# Designing a minibinder for a Streptomyces carrier domain-containing protein

Target sequence: MTHTLLDTPHFTGIGRRTSDGRHVVAVSLRSYLSVPEIRAALAETLGEEAGGAGAAGETEFVVLHADEAVDADAVSDTRLATGRLHVMRTPGSEVETSLAERVVSMMTEDAVVSMTDSVADLGGDSLMCLELSEAFIGQWGVEIDPVEIFRANSLKELAEDIEARQ

Starting binder sequence: MKKKKLTKKEKEHLARYIDNYIAYEELGEPGLDEIEILSLDEIKEFLPNMPDDLKRLFKRVIEFVEKAEKQ

All structures and binding outcomes here come from computation, not from experiment.

## 1. Leu6Ile, Glu12Lys, Leu54Ser

Q: Binder Leu6 grazes target Glu134, Glu12 rests on target Leu127, and Leu54 sits against target Leu130 and Pro146. How does this variant compare with the starting design?

A: It is predicted to fall short, with no reliable placement on the target. Polar serine probably gives up a hydrophobic contact, though the other substitutions may contribute.

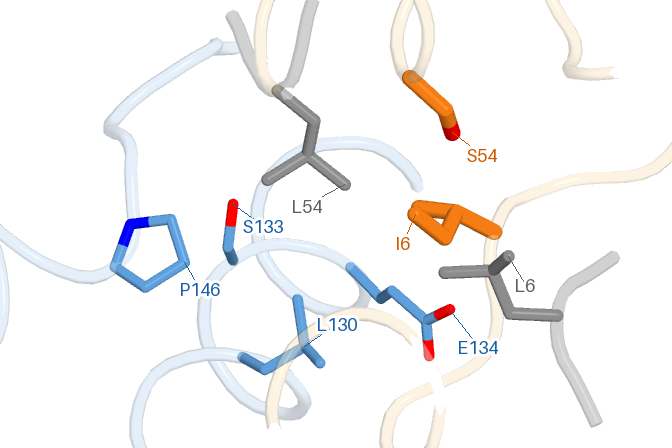
Leu54Ser and Leu6Ile overlaid on the earlier pose, with old side chains gray, new ones orange, and target Leu130, Glu134 and Pro146 blue. Only one of the repeated predictions is pictured each time, with dashes for its possible hydrogen bonds; the discussion ignores those that don't recur across predictions.

## 2. Ala15Ser, Ile22Met

Q: In binder helix 1, Ala15 meets target Ser126 and Leu127, and Ile22 meets target Phe150. What is the verdict?

A: Neutral in the prediction, so the starting design remains the current lead. Ser15 adds a backbone hydrogen bond to target Ser126 and Met22 also reaches target Val147, without evident benefit.

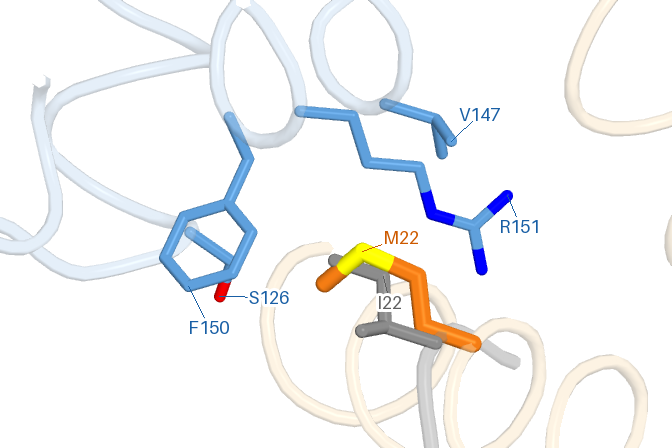
Ile22Met beside target Val147 and Phe150.

## 3. Lys11Arg, Ala15Met, Glu26Arg

Q: Binder Lys11 touches target Glu131 and forms a salt bridge with Glu134. Ala15 lies against target Ser126 and Leu127, and Glu26 brushes target Arg151. Where does this variant stand?

A: Behind the current lead in predicted binding, with no dependable pose. Methionine may be too large for alanine's space.

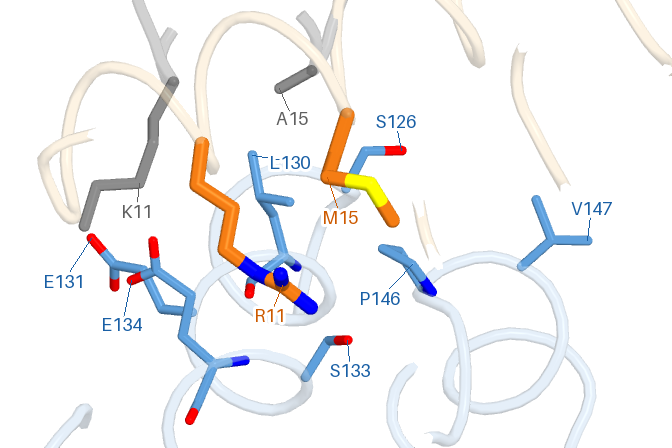
Ala15Met and Lys11Arg overlaid on the earlier pose, near target Ser126, Leu130 and Glu134.

## 4. Asp19Lys, Asp52Ser, Leu54Arg, Arg56Leu

Q: Binder Asp19 hydrogen-bonds to target Ser126, and Leu54 contacts target Leu130 and Pro146. Asp52 lies near the like-charged target Glu143, which pairs with binder Arg56. What happens to binding?

A: It is predicted to drop, and the placement becomes uncertain. Putting charged arginine on a hydrophobic patch is one plausible cause.

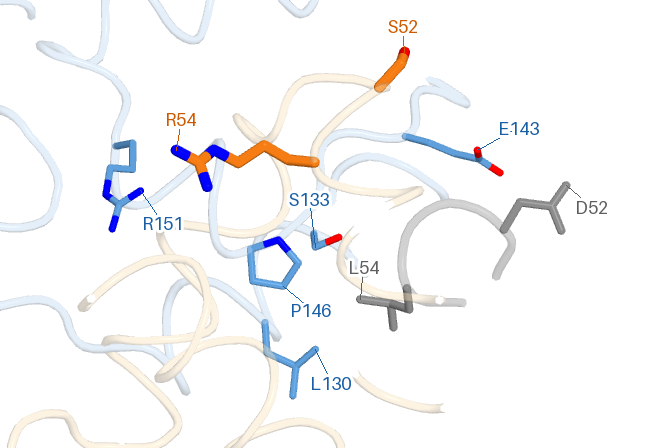
Leu54Arg and Asp52Ser overlaid on the earlier pose, near target Leu130, Glu143 and Pro146.

## 5. Asp19Gln, Pro51Tyr

Q: Binder Asp19 hydrogen-bonds to target Ser126, while Pro51, in a loop, leans on target Ile137. How does the variant's affinity compare?

A: It is expected to fall short of the current lead. No trustworthy pose shows why, although bulky tyrosine might fit the loop poorly.

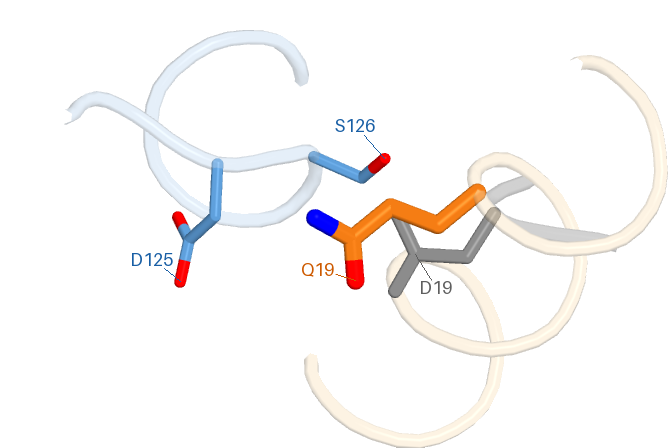
Asp19Gln beside target Asp125 and Ser126.

## 6. Ile22Thr, Leu54Tyr

Q: Binder Ile22 contacts target Phe150, and Leu54 contacts target Leu130 and Pro146. What is the verdict on replacing both?

A: Detrimental, by prediction, with no settled pose. Threonine offers less nonpolar surface and tyrosine needs more room, so either could disturb hydrophobic packing.

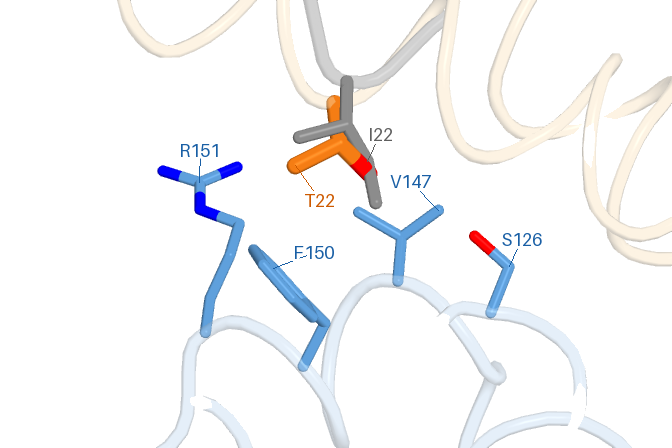
Ile22Thr beside target Val147 and Phe150.

## 7. Glu25Leu, Asp53Ala

Q: Binder Glu25 forms a salt bridge with target Arg151. Asp53, in helix 3, presses against target Glu143 and Asp145. Where does this variant stand?

A: Ahead in predicted binding, and it becomes the current lead. Leu25 lies against target Arg151, while Ala53 keeps both neighbors and makes a backbone hydrogen bond to target Glu143. Removing a negative charge beside this acidic loop probably eases repulsion, though neither substitution is tested alone.

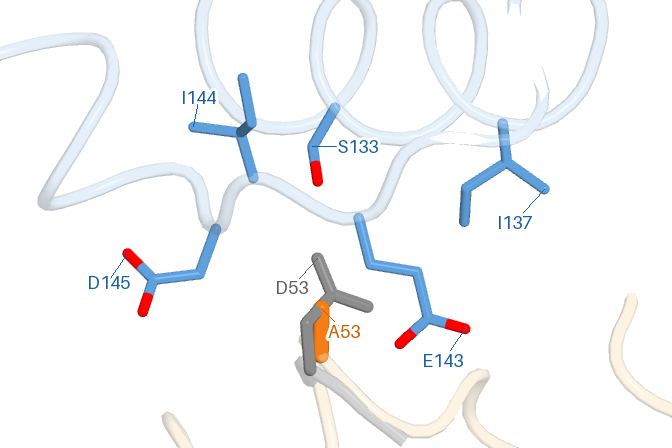
Asp53Ala beside target Glu143 and Asp145.

## 8. Lys11Arg, Arg56Gly

Q: Binder Lys11 rests on target Leu130 and pairs with Glu134, while Arg56 pairs with target Glu143. What happens to binding?

A: It is predicted to fall sharply, leaving no reliable pose. Glycine removes a salt bridge and may loosen helix 3, while arginine keeps lysine's charge but changes its shape.

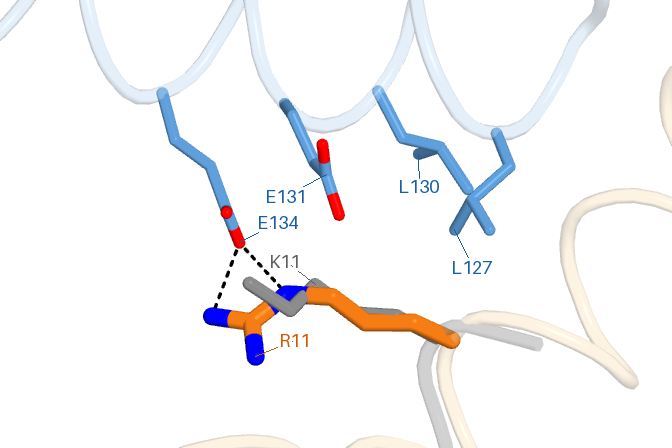
Lys11Arg beside target Leu130, Glu131 and Glu134.

## 9. Ala15His, Tyr21Leu, Leu25Tyr, Leu54Thr

Q: Binder Ala15 touches target Ser126 and Leu127. Binder Tyr21, Leu25 and Leu54 meet target Val147, Arg151 and Pro146, respectively. How does this variant compare?

A: Its predicted affinity falls far short of the current lead's, and its placement is unresolved. Crowding at position 15 and lost hydrophobic surface at 54 are possible reasons.

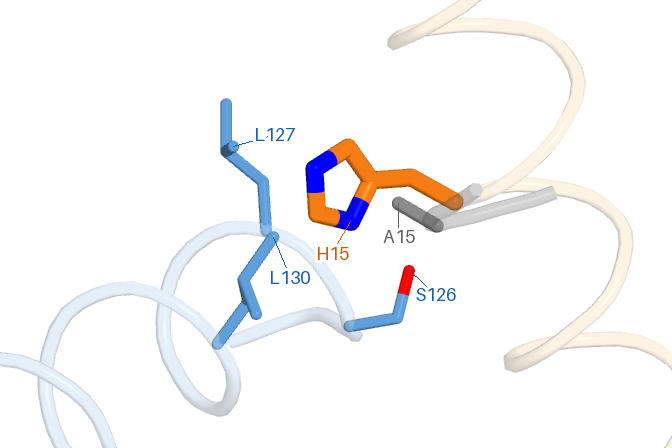
Ala15His beside target Ser126, Leu127 and Leu130.

## 10. Lys11Gly, Leu25Gly, Glu26Gln, Leu54Ala

Q: Binder Lys11 engages target Leu130 and Glu134, Leu25 meets target Arg151, Glu26 skims target Phe150, and Leu54 meets target Pro146. What is the verdict?

A: Strongly detrimental in the prediction, with no convincing pose. Shorter side chains likely strip away packing and a salt bridge, and the glycines may destabilize helix 1.

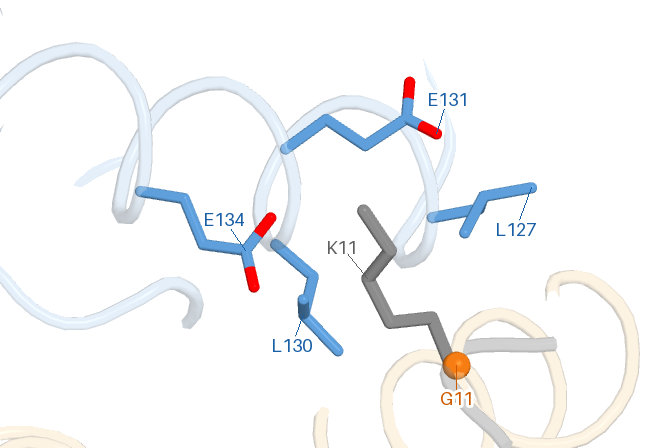
Lys11Gly overlaid on the earlier pose, near target Leu130 and Glu134.

## 11. Asp19Leu, Tyr21Phe, Glu26Leu

Q: Binder Asp19 hydrogen-bonds to target Ser126, Tyr21 rests on target Val147, and Glu26 grazes target Phe150. Where does this variant stand?

A: Far behind the current lead in modelled binding, without a dependable placement. Each substitution removes a polar group, which suggests that extra hydrophobicity is not enough by itself.

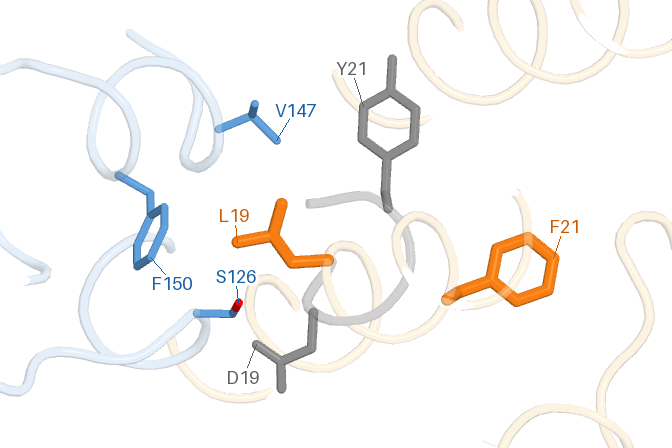
Tyr21Phe and Asp19Leu overlaid on the earlier pose, near target Ser126, Val147 and Phe150.

## 12. Gly31Lys, Pro51Ser

Q: In the binder's loops, Gly31 has no lasting target contact and Pro51 leans on target Ile137. What happens to binding?

A: It is predicted to rise, and both substitutions carry forward. Lys31 finds no steady partner, Ser51 only brushes target Ile137 and Glu143, and binder Arg60 loses a salt bridge with target Asp145. These contacts do not explain the gain.

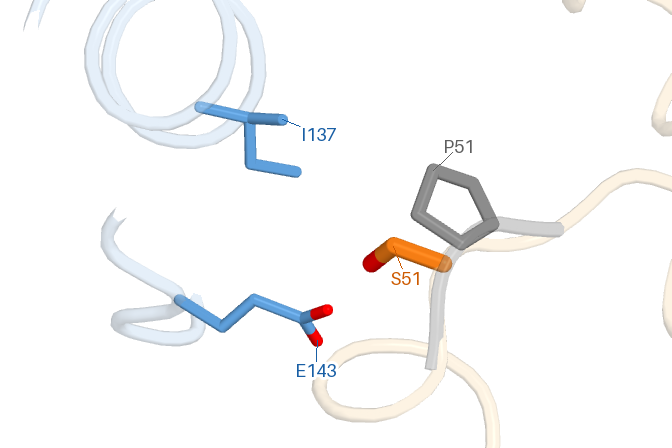
Pro51Ser beside target Ile137 and Glu143.

## 13. Lys11Glu, Glu12Asp

Q: Binder Lys11 lies on target Leu130 and pairs with Glu134, while Glu12 touches target Leu127. How does this variant compare?

A: It is predicted to bind far more weakly than the current lead, with no reliable pose. Reversing the charge at position 11 probably turns attraction to target Glu134 into repulsion.

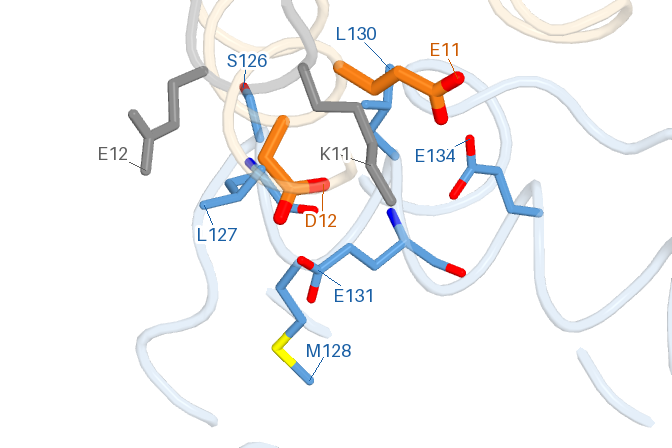
Lys11Glu and Glu12Asp overlaid on the earlier pose, near target Leu127, Glu131 and Glu134.

## 14. Lys8Arg, His13Gly, Asp19Lys, Asn49Tyr

Q: Binder Lys8, His13 and Asn49 lack persistent target contacts, while Asp19 hydrogen-bonds to target Ser126. What is the verdict?

A: Beneficial, by prediction, making this the current lead. Arg8 forms a salt bridge with target Glu131, a plausible source of the gain. Lys19 only grazes target Ser126, which now hydrogen-bonds with binder Ala15 through the backbone. Gly13 and Tyr49 make no steady contact.

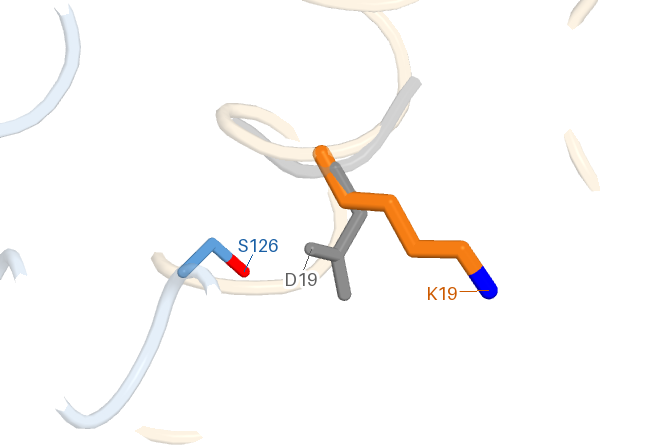
Asp19Lys beside target Ser126.

## 15. Lys11Arg, Glu12Arg, Ala15Glu, Ile22Arg

Q: Binder Lys11 engages target Leu130 and Glu134, Glu12 skims target Leu127, Ala15 meets target Ser126 and Leu127, and Ile22 covers target Val147 and Phe150. Where does this variant stand?

A: Far behind the current lead in predicted binding, with its placement uncertain. Large charged side chains probably suit neither the tight space at 15 nor the nonpolar contact at 22.

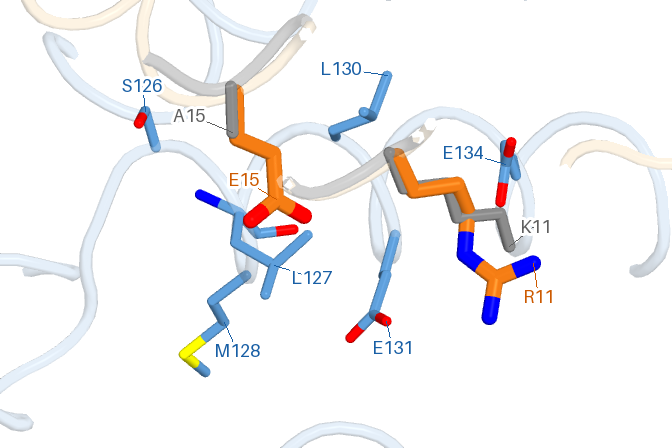
Lys11Arg and Ala15Glu overlaid on the earlier pose, near target Ser126, Leu127 and Glu134.

## 16. Ala15Ser, Lys19Asp, Ala53Asp

Q: Binder Ala15 meets target Ser126 and Leu127, Lys19 brushes target Ser126, and Ala53 has a backbone hydrogen bond with target Glu143. What happens to binding?

A: It is predicted to drop steeply. Ser15 keeps alanine's contacts, and Asp19 regains a hydrogen bond to target Ser126. Asp53 keeps the backbone bond but returns negative charge beside target Glu143, making repulsion the likeliest explanation.

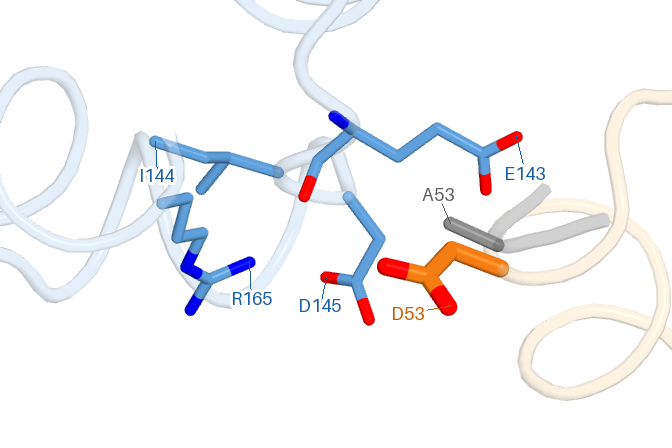
Ala53Asp beside target Glu143 and Asp145.

## 17. Met1Ser, Lys3Arg, Leu6Phe

Q: Met1, Lys3 and Leu6, in the binder's N-terminal loop, have no steady target contacts. How does this variant compare?

A: It is predicted to outperform the current lead and replaces it. Arg3 rests on target Ile137, Phe6 grazes target Glu134, and Ala53 again touches target Asp145, while Ser1 stays free. The broader contact surface may account for the gain.

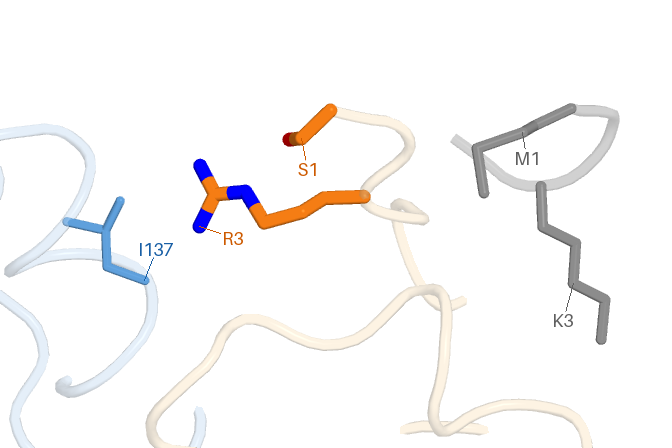
Lys3Arg and Met1Ser with target Ile137, the old binder overlaid on the new pose.

## The final design

Variant 17 is the overall best, with a confidently modelled interface and far better predicted binding than the start. It carries Met1Ser, Lys3Arg, Leu6Phe, Lys8Arg, His13Gly, Asp19Lys, Glu25Leu, Gly31Lys, Asn49Tyr, Pro51Ser and Asp53Ala.

Final sequence: SKRKKFTRKEKEGLARYIKNYIAYLELGEPKLDEIEILSLDEIKEFLPYMSDALKRLFKRVIEFVEKAEKQ

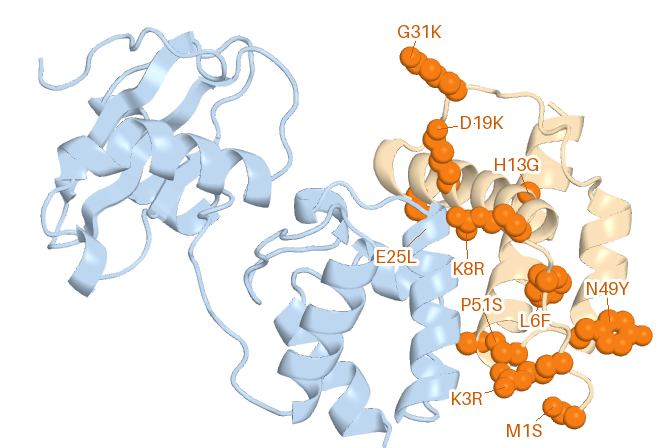
The final complex, with the target pale blue, the binder pale orange, and side chains that differ from the start as orange spheres.

## What this target wants from a binder

The predictions favor a hydrophobic center, with binder Leu14, Ile18, Ile22, Leu54 and Leu57 covering target Leu130, Pro146, Val147 and Phe150. They also favor a small residue at binder position 15, against target Ser126 and Leu127, and a small, uncharged one at 53, beside target Glu143 and Asp145.

Around that center, positive side chains suit the acidic surface. In the final model, binder Arg8, Lys11 and Arg60 pair with target Glu131, Glu134 and Asp145, respectively, and binder Arg3 extends the interface to target Ile137.

The predictions argue against bulk at binder position 15, a polar or charged residue at 22, and aspartate at 53. Every variant replacing binder Lys11, Leu54 or Arg56 also fares worse, even when arginine replaces lysine. Because the substitutions always come in groups, each of these preferences is an inference.